# Side-chain replacements at a nanobody interface with BolA

The starting design was a 125-residue nanobody directed at the DNA-binding transcriptional regulator BolA from Alphaproteobacteria. All structures and binding outcomes were computed, and none was measured.

Target sequence: MNESTIYKKLNDYLSPSFLKVVNESDKHANHKGSPGTGNSHFYVEIQSKELTKISRLDGQRKIFKILEKEMKEGIHALSIKIIY

Starting nanobody, numbered sequentially rather than by an antibody scheme: EVQLVESGGGLVQPGGSLRLSCAASGFTVSNYIMSWVRQAPGKGLEWIGRILLIGIINYNPSLKSLVTISRDNSKNTLYLQMNSLRAEDTATYYCARIPRDDLVISYDSFDYDYWGQGTTVTVSS

The two are predicted to dock like this:
């Protein structure tokens, strides 16, 4: 999977006013235990009304649940910045 | 005060099994991504696996057949089950907490904010 898949799912589920998805896999390719693909490390920056109404922790949980398949299948690292 | 205390290490024969525990205090273990990491004598750190906030577990592919991670939230404790142990599995085993930044969460560095003291596993006949 790639950043477009992540972008589409977050956009569809959360209707964000701001969404940035960056593939950072090349910066982490030497980490032992990494899947070693170009699609294993992602950075997400997001602002949405739904996320501003809940705690940062619950927002992070919601994002992991939306991306549950991707987290099981290949995302080794997911960095999340929630903009309030 | 945040503390992580590993236990269950010891001497085991090749082919044997061992279950390690990581007792957490000062925080709720299910609110953080937690990792098991090991370091063989004279070697670098090797990531074993992690458990996510929602209970999904990811393993180092080279170790996946040998290890099982689990979490018991009622005991605030993380476990590492190891089977079919080999001499090369001799190491100090650590549990560690991935930092939760206000702005960024990173999952693939050894820059953990808290580590246990480690528990030593020796695989020898």
């Amino acid at each position: 999977m790639n950043e477009s898949t992540i972008y589409k799912k977050l956009n569809d589920y959360l209707s964000p006013s701001f969404l940035k998805v960056v593939n950072e896999s090349d910066k982490h390719a030497n980490h032992k235990g990494s899947p070693g693909t170009g699609n294993s490390h992602f950075y997400v920056e997001i602002q949405s009304k739904e996320l501003t109404k809940i705690s940062r922790l619950d927002g992070q949980r919601k994002i992991f649940k939306i991306l549950e398949k991707e987290m099981k299948e290949g995302i080794h690292a997911l960095s999340i910045k929630i903009i309030y | 005060e945040v503390q992580l205390v590993e236990s269950g290490g010891g001497l085991v024969q090749p082919g044997g099994s061992l279950r390690l525990s990581c007792a957490a205090s000062g925080f709720t273990v299910s609110n953080y991504i937690m990792s098991w990491v090991r370091q063989a004598p004279g070697k670098g750190l090797e990531w074993i696996g992690r458990i996510l906030l929602i209970g999904i577990i990811n393993y180092n592919p080279s170790l996946k057949s040998l290890v099982t991670i689990s979490r018991d939230n009622s005991k605030n404790t993380l476990y590492l089950q190891m089977n079919s142990l080999r001499a090369e599995d001799t190491a100090t085993y650590y549990c560690a907490r991935i930092p939760r930044d206000d702005l960024v969460i990173s999952y693939d560095s050894f820059d953990y904010d808290y580590w246990g003291q480690g528990t030593t596993v020796t695989v020898s006949s």

The binder's first two loops, CDR1 and CDR2, lay mainly against a helical surface spanning target Leu57 to Lys72. Its third, CDR3, reached the target strand from Ala77 to Lys81 and the adjoining His76. Each design was made from the best so far, called the parent sequence, and compared with it.

## The helical face and adjoining strand

The binder was altered by histidine in place of Ser30 in CDR1, and its predicted grip tightened. Both residues hydrogen-bonded to target Arg61 through their backbone, so the local contact did not explain the gain. Elsewhere, binder Ile105 gained packing against target Leu78. His30 was carried forward.

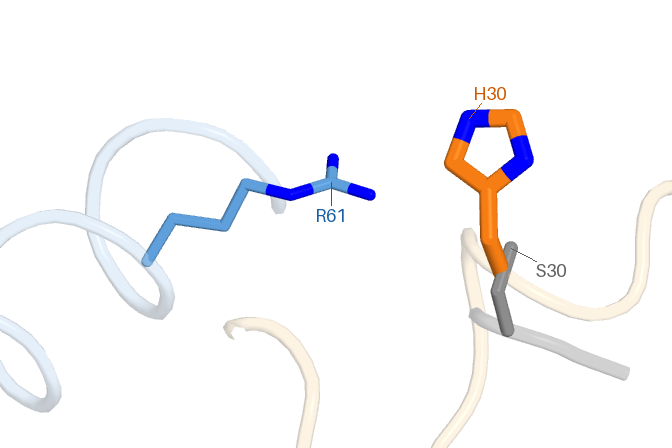
Histidine in place of Ser30 beside target Arg61, with the old side chain gray, the new one orange and target residues blue. Each close-up shows one of several predicted models, with close polar atoms joined by dashes; a bond that most other predictions lack is treated as absent in the text.

With tyrosine in place of Arg100 and methionine in place of Ile105, predicted affinity decreased. In the parent sequence, these CDR3 residues had contacted target Gln60, Phe64 and Leu78. The design could not be placed reliably, and neither replacement could be blamed alone.

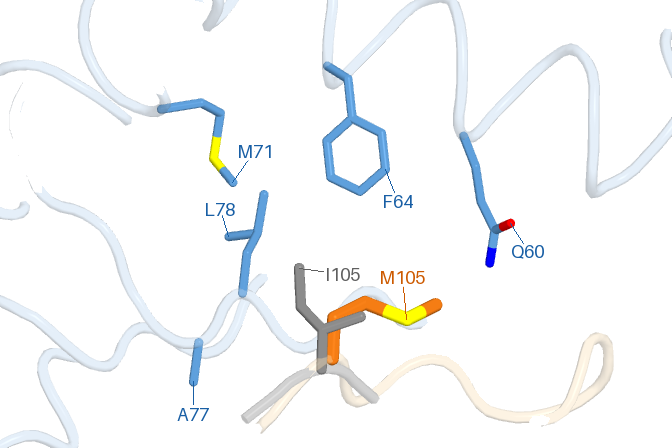
Methionine in place of Ile105, near target Phe64, Met71 and Leu78.

The form with valine in place of Ile54 in CDR2 was predicted to grip less tightly. Isoleucine had rested against target Arg61, Phe64 and Lys65. The shorter valine may have covered this patch less well, but no dependable structure emerged to show it.

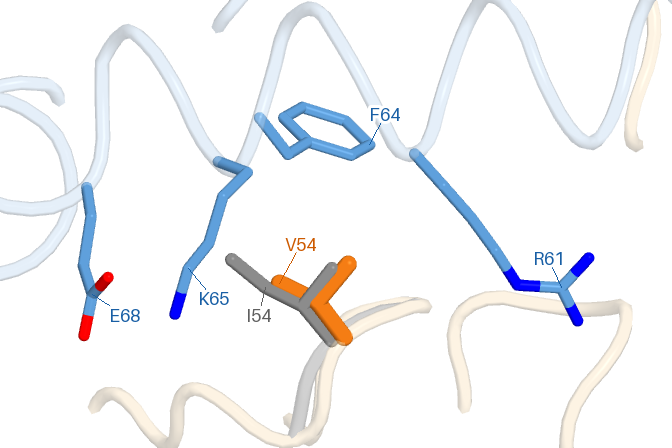
Valine in place of Ile54, near target Arg61, Phe64 and Lys65.

Glutamate in place of Ile56 in CDR2 brought a loss in computed affinity. Isoleucine had packed against target Glu68 and Lys72. Glutamate kept the lysine contact but set a negative charge beside Glu68, which probably repelled it.

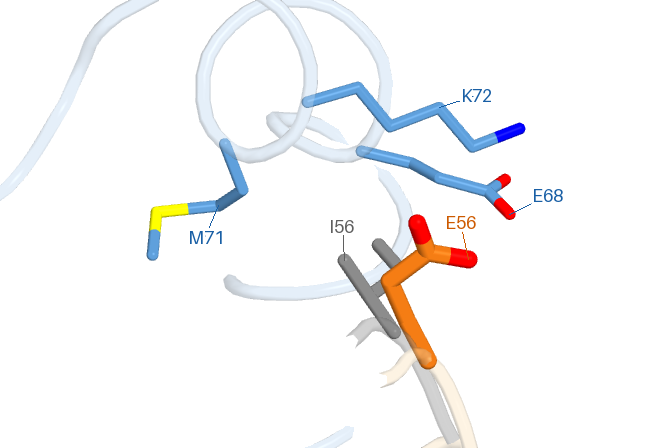
Glutamate in place of Ile56, near target Glu68, Met71 and Lys72.

## Around CDR3 and the strand edge

The design with tryptophan in place of Asp102 was predicted to associate less readily than the parent sequence. Aspartate had formed a salt bridge with target Arg56 and touched Lys81. Tryptophan made no lasting contact, suggesting that this basic patch preferred an acid.

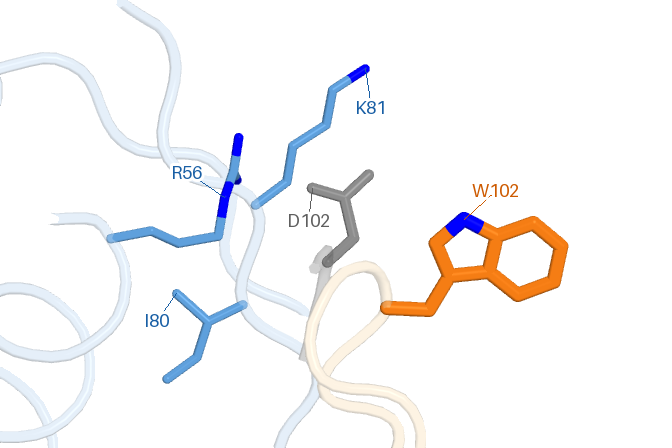
Tryptophan in place of Asp102, near target Arg56, Ile80 and Lys81.

Glutamate in place of Tyr107 tightened the modelled grip. In the parent sequence, tyrosine had contacted target Gly33 and His76. Glutamate still lay against His76 and added a backbone-to-backbone hydrogen bond with it, while binder Asp108 also gained a bond to that histidine. These may have outweighed the bonds that binder Arg50 lost to the target backbone. Glu107 was carried forward.

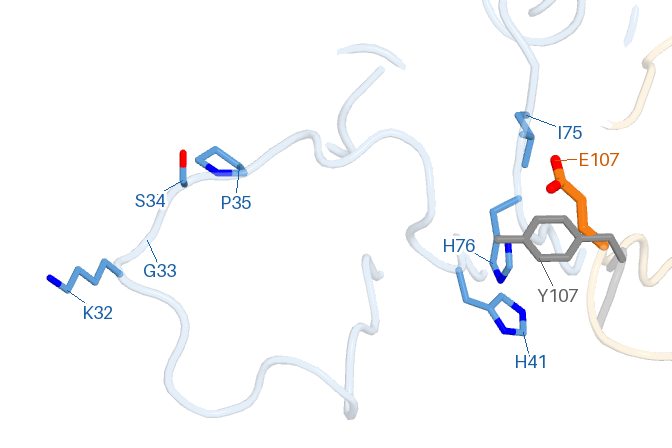
Glutamate in place of Tyr107, near target Gly33, Ile75 and His76.

With serine in place of Arg100 and isoleucine in place of Leu103, predicted affinity increased. Serine kept the backbone bond to target Gln60. Isoleucine kept the packing against target Gln60, Phe64 and Ile80, and the backbone pairing with Ile80. The gain may have come from their neighbours, as binder Asp101 bonded to target Gln60 and binder Asp102 regained its salt bridge with target Arg56. Both replacements were carried forward, their separate effects unknown.

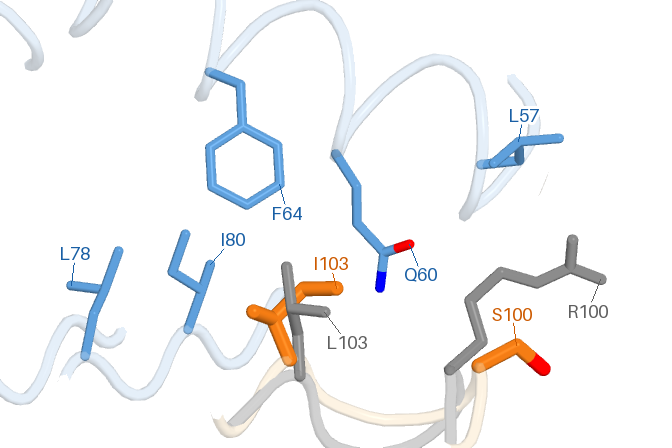
Serine in place of Arg100 and isoleucine in place of Leu103, near target Gln60, Phe64 and Ile80.

The form with lysine in place of Glu107 and serine in place of Asp108 was predicted to grip far less tightly. Lysine preserved glutamate's contacts with target His76, whereas serine lost aspartate's hydrogen bond and only grazed that residue. This pointed to position 108, although the charge reversal at 107 could also have contributed.

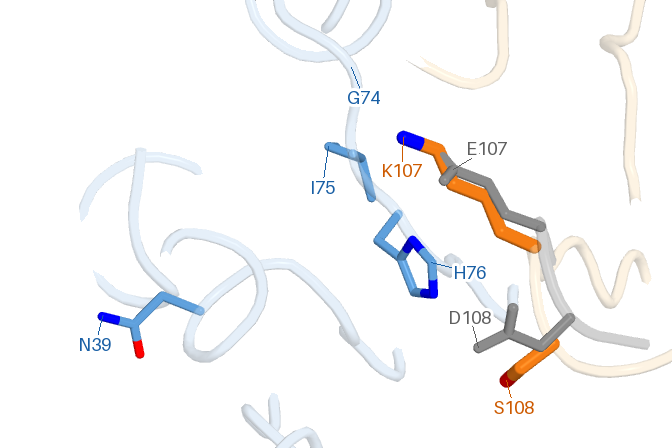
Lysine in place of Glu107 and serine in place of Asp108, near target Ile75 and His76.

Valine in place of Ile103 produced a large loss in computed affinity. It retained the contacts with target Gln60, Phe64 and Ile80, but binder Glu107 and Asp108 lost their hydrogen bonds to target His76. The smaller side chain may have let the loop shift.

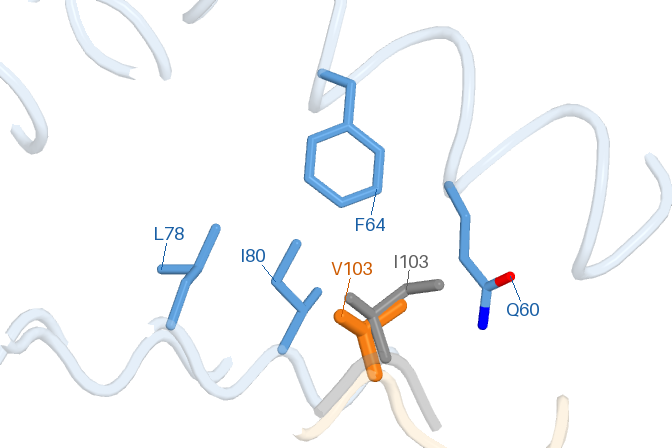
Valine in place of Ile103, near target Gln60, Phe64 and Ile80.

With methionine in place of Ile54 and histidine in place of Ser106, the binder was expected to associate far less readily. Methionine kept contact with target Arg61 but lost Phe64. Where serine had only brushed the target, histidine engaged its His28, His41 and Ala77, yet binder Glu107 and Asp108 lost their bonds to target His76. The effects of the two replacements could not be separated.

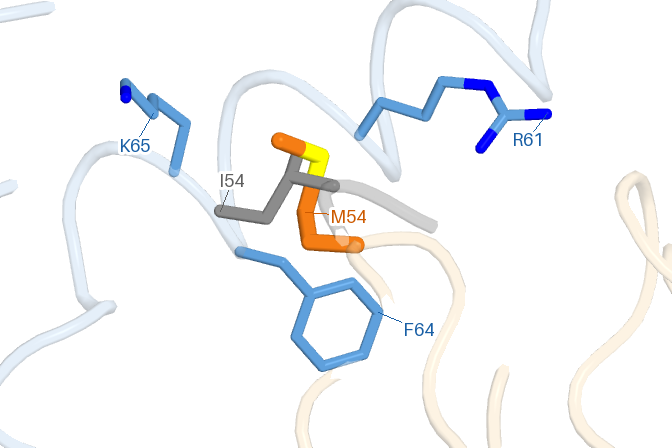
Methionine in place of Ile54, near target Arg61, Phe64 and Lys65.

Threonine in place of Ser100, together with tryptophan in place of Ile105, greatly loosened the predicted grip. Threonine kept the backbone bond to target Gln60. Tryptophan spread over target Phe64, Met71 and His76 to Leu78, but lacked isoleucine's backbone pairing with Leu78. Its bulk may have displaced the loop, although it was not tested alone.

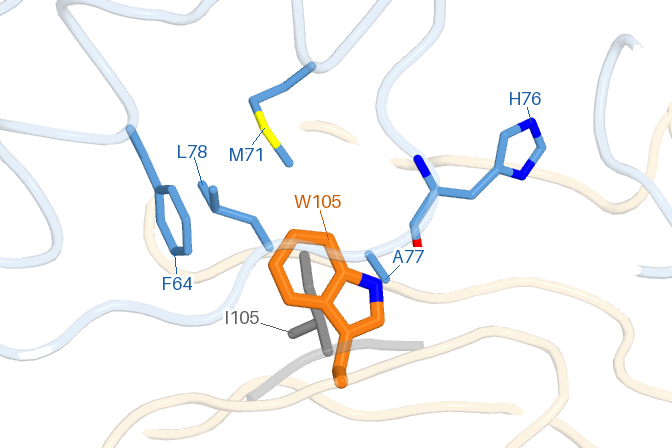
Tryptophan in place of Ile105, near target Phe64, Met71 and Leu78.

With tyrosine in place of Ile103, predicted affinity decreased sharply. Tyrosine lay against target Ser79, giving up the packing against Gln60, Phe64 and Ile80 and the backbone bond to Ile80. The ring was probably too large for the site.

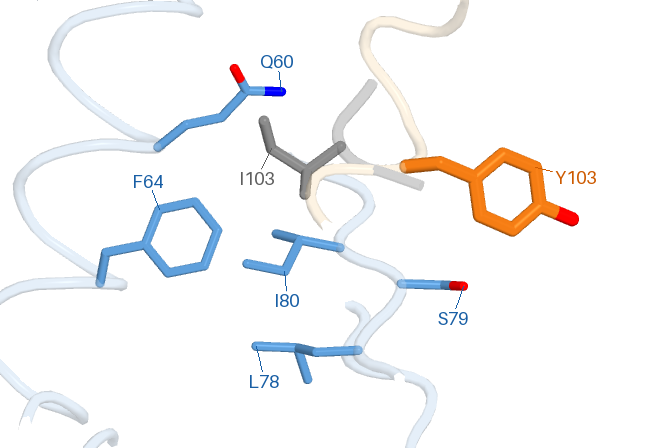
Tyrosine in place of Ile103, near target Phe64, Ser79 and Ile80.

The form with phenylalanine in place of Ile105 was predicted to grip about as tightly as the parent sequence. It preserved the packing and backbone pairing with target Leu78 and also reached Ile75. The extra contact brought no evident benefit, and binder Ile105 was retained.

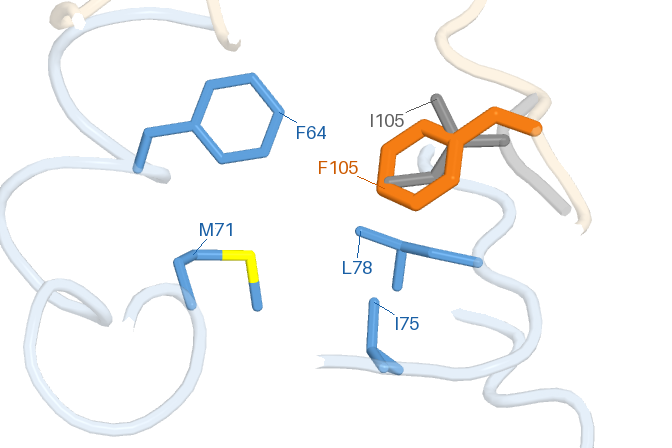
Phenylalanine in place of Ile105, near target Ile75 and Leu78.

## Helix contacts and the target's His76 loop

Tryptophan in place of Ile33 in CDR1 gave a large loss in computed affinity. Isoleucine had sat against target Phe64. The design yielded no trustworthy bound arrangement, so crowding by the larger ring remained a conjecture.

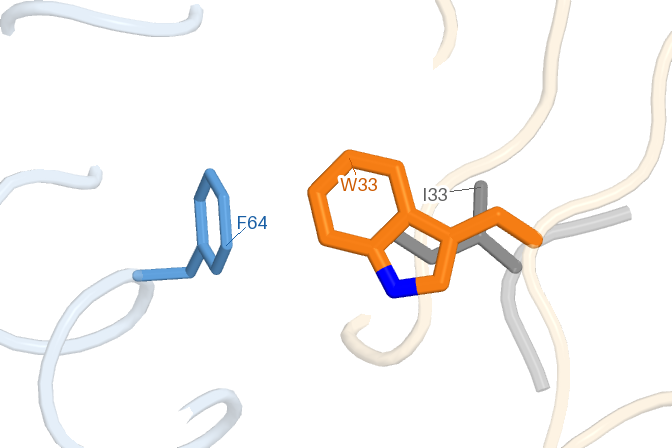
Tryptophan in place of Ile33, near target Phe64.

The design with aspartate in place of Asn31 in CDR1 was predicted to associate about as readily as the parent sequence. Packing against target Leu57 persisted, and the hydrogen bond to Arg61 became a salt bridge. Either polar partner apparently sufficed, and binder Asn31 stayed.

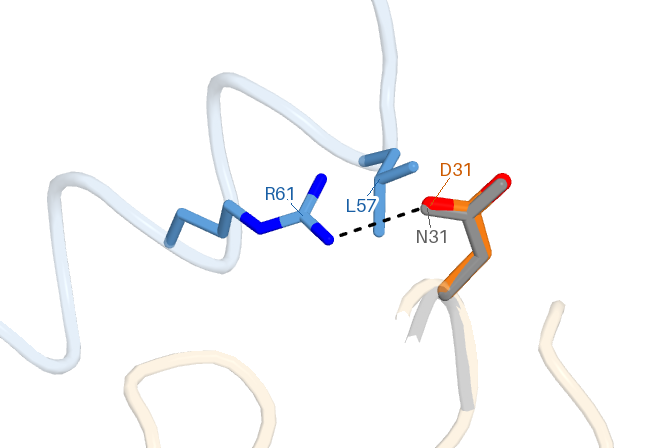
Aspartate in place of Asn31, near target Leu57 and Arg61.

Valine in place of Asn31 greatly loosened the modelled grip. It still touched target Leu57, but its nonpolar side chain could not hydrogen-bond to Arg61, a likely cause of the loss. Binder Glu107 and Asp108 also lost their bonds to target His76.

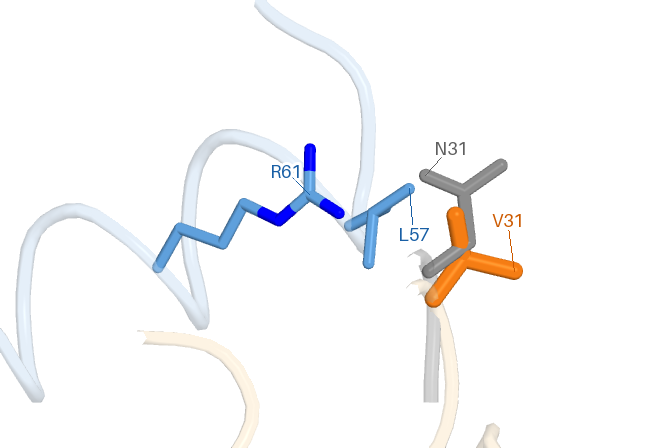
Valine in place of Asn31, near target Leu57 and Arg61.

With aspartate in place of Ile56, predicted affinity decreased. Aspartate formed a salt bridge with target Lys72, but lost isoleucine's contact with Met71 and sat close to Glu68. As with glutamate here, charge repulsion and reduced hydrophobic surface were plausible costs.

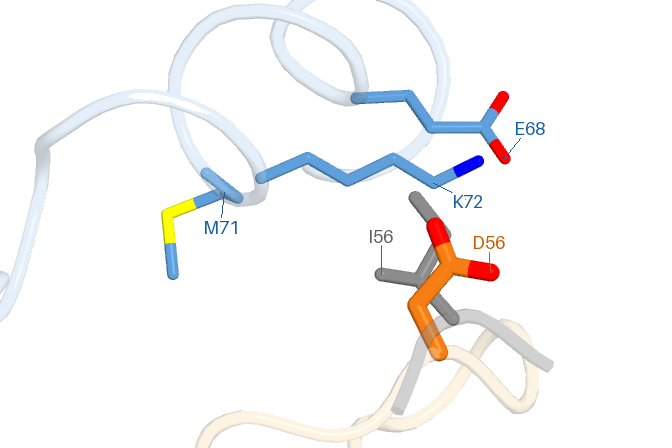
Aspartate in place of Ile56, near target Glu68, Met71 and Lys72.

The form with phenylalanine in place of Asn31 was predicted to grip far less tightly. Like valine, it kept contact with target Leu57 and lost the bond to Arg61, while the CDR3 bonds to target His76 disappeared. Polarity therefore seemed to matter more than size here.

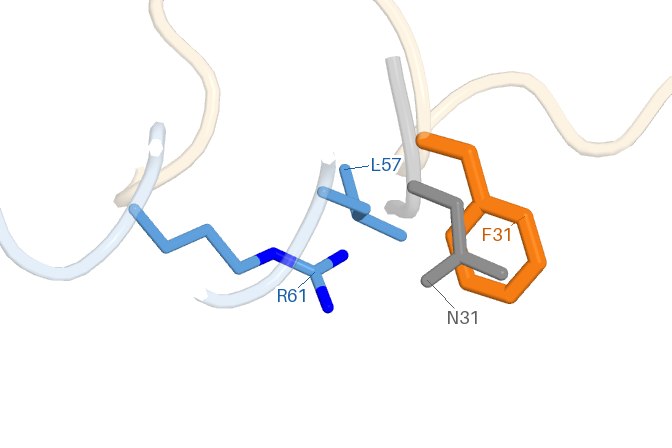
Phenylalanine in place of Asn31, near target Leu57 and Arg61.

Proline in place of Asp108 in CDR3 caused a large loss in predicted affinity. Aspartate had packed against and hydrogen-bonded to target His76, and no reliable complex was obtained with proline. Proline could not supply that side-chain bond, and its rigid ring may have distorted the loop.

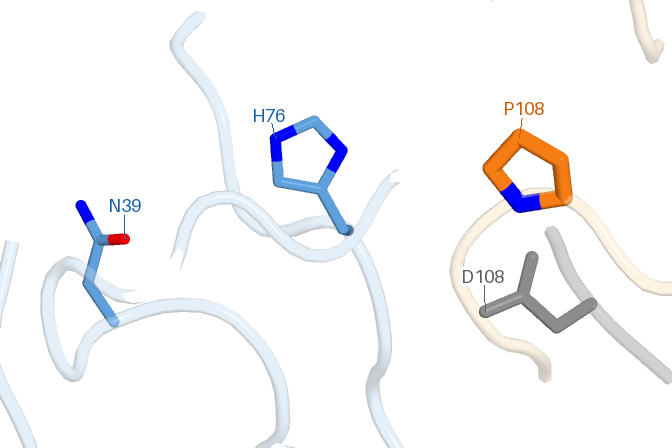
Proline in place of Asp108, near target Asn39 and His76.

## The interface as a whole

The best design carried histidine in place of Ser30, serine in place of Arg100, isoleucine in place of Leu103 and glutamate in place of Tyr107. Its predicted binding was far better than that of the starting design, and its interface was modelled with moderate confidence.

Best sequence: EVQLVESGGGLVQPGGSLRLSCAASGFTVHNYIMSWVRQAPGKGLEWIGRILLIGIINYNPSLKSLVTISRDNSKNTLYLQMNSLRAEDTATYYCARIPSDDIVISEDSFDYDYWGQGTTVTVSS

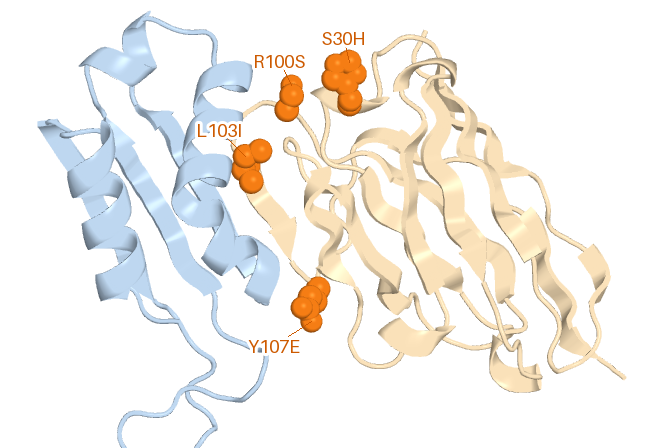
The final complex, with the target pale blue, the binder pale orange and side chains that differ from the start as orange spheres.

On the helical face, the predictions favored medium-sized hydrophobic side chains, with binder Ile33 and Ile54 against target Phe64 and binder Ile56 across target Glu68, Met71 and Lys72. At binder position 31, they favored asparagine or aspartate as a polar partner for target Arg61. Histidine was preferred to serine at 30, for no clear structural reason.

Along the strand edge, they favored backbone pairing of binder positions 103, 105 and 107 with target Ile80, Leu78 and His76. This went with isoleucine at 103 (introduced alongside serine at 100), isoleucine or phenylalanine at 105, and glutamate at 107. Binder aspartates at 102 and 108 suited target Arg56 and His76, respectively.

The predictions disfavored acids at binder position 56, nonpolar residues at 31, valine at 54 or 103, tyrosine at 103, tryptophan at 33 or 102, and proline at 108. Added side-chain contacts did not rescue designs that lost backbone pairing along this edge.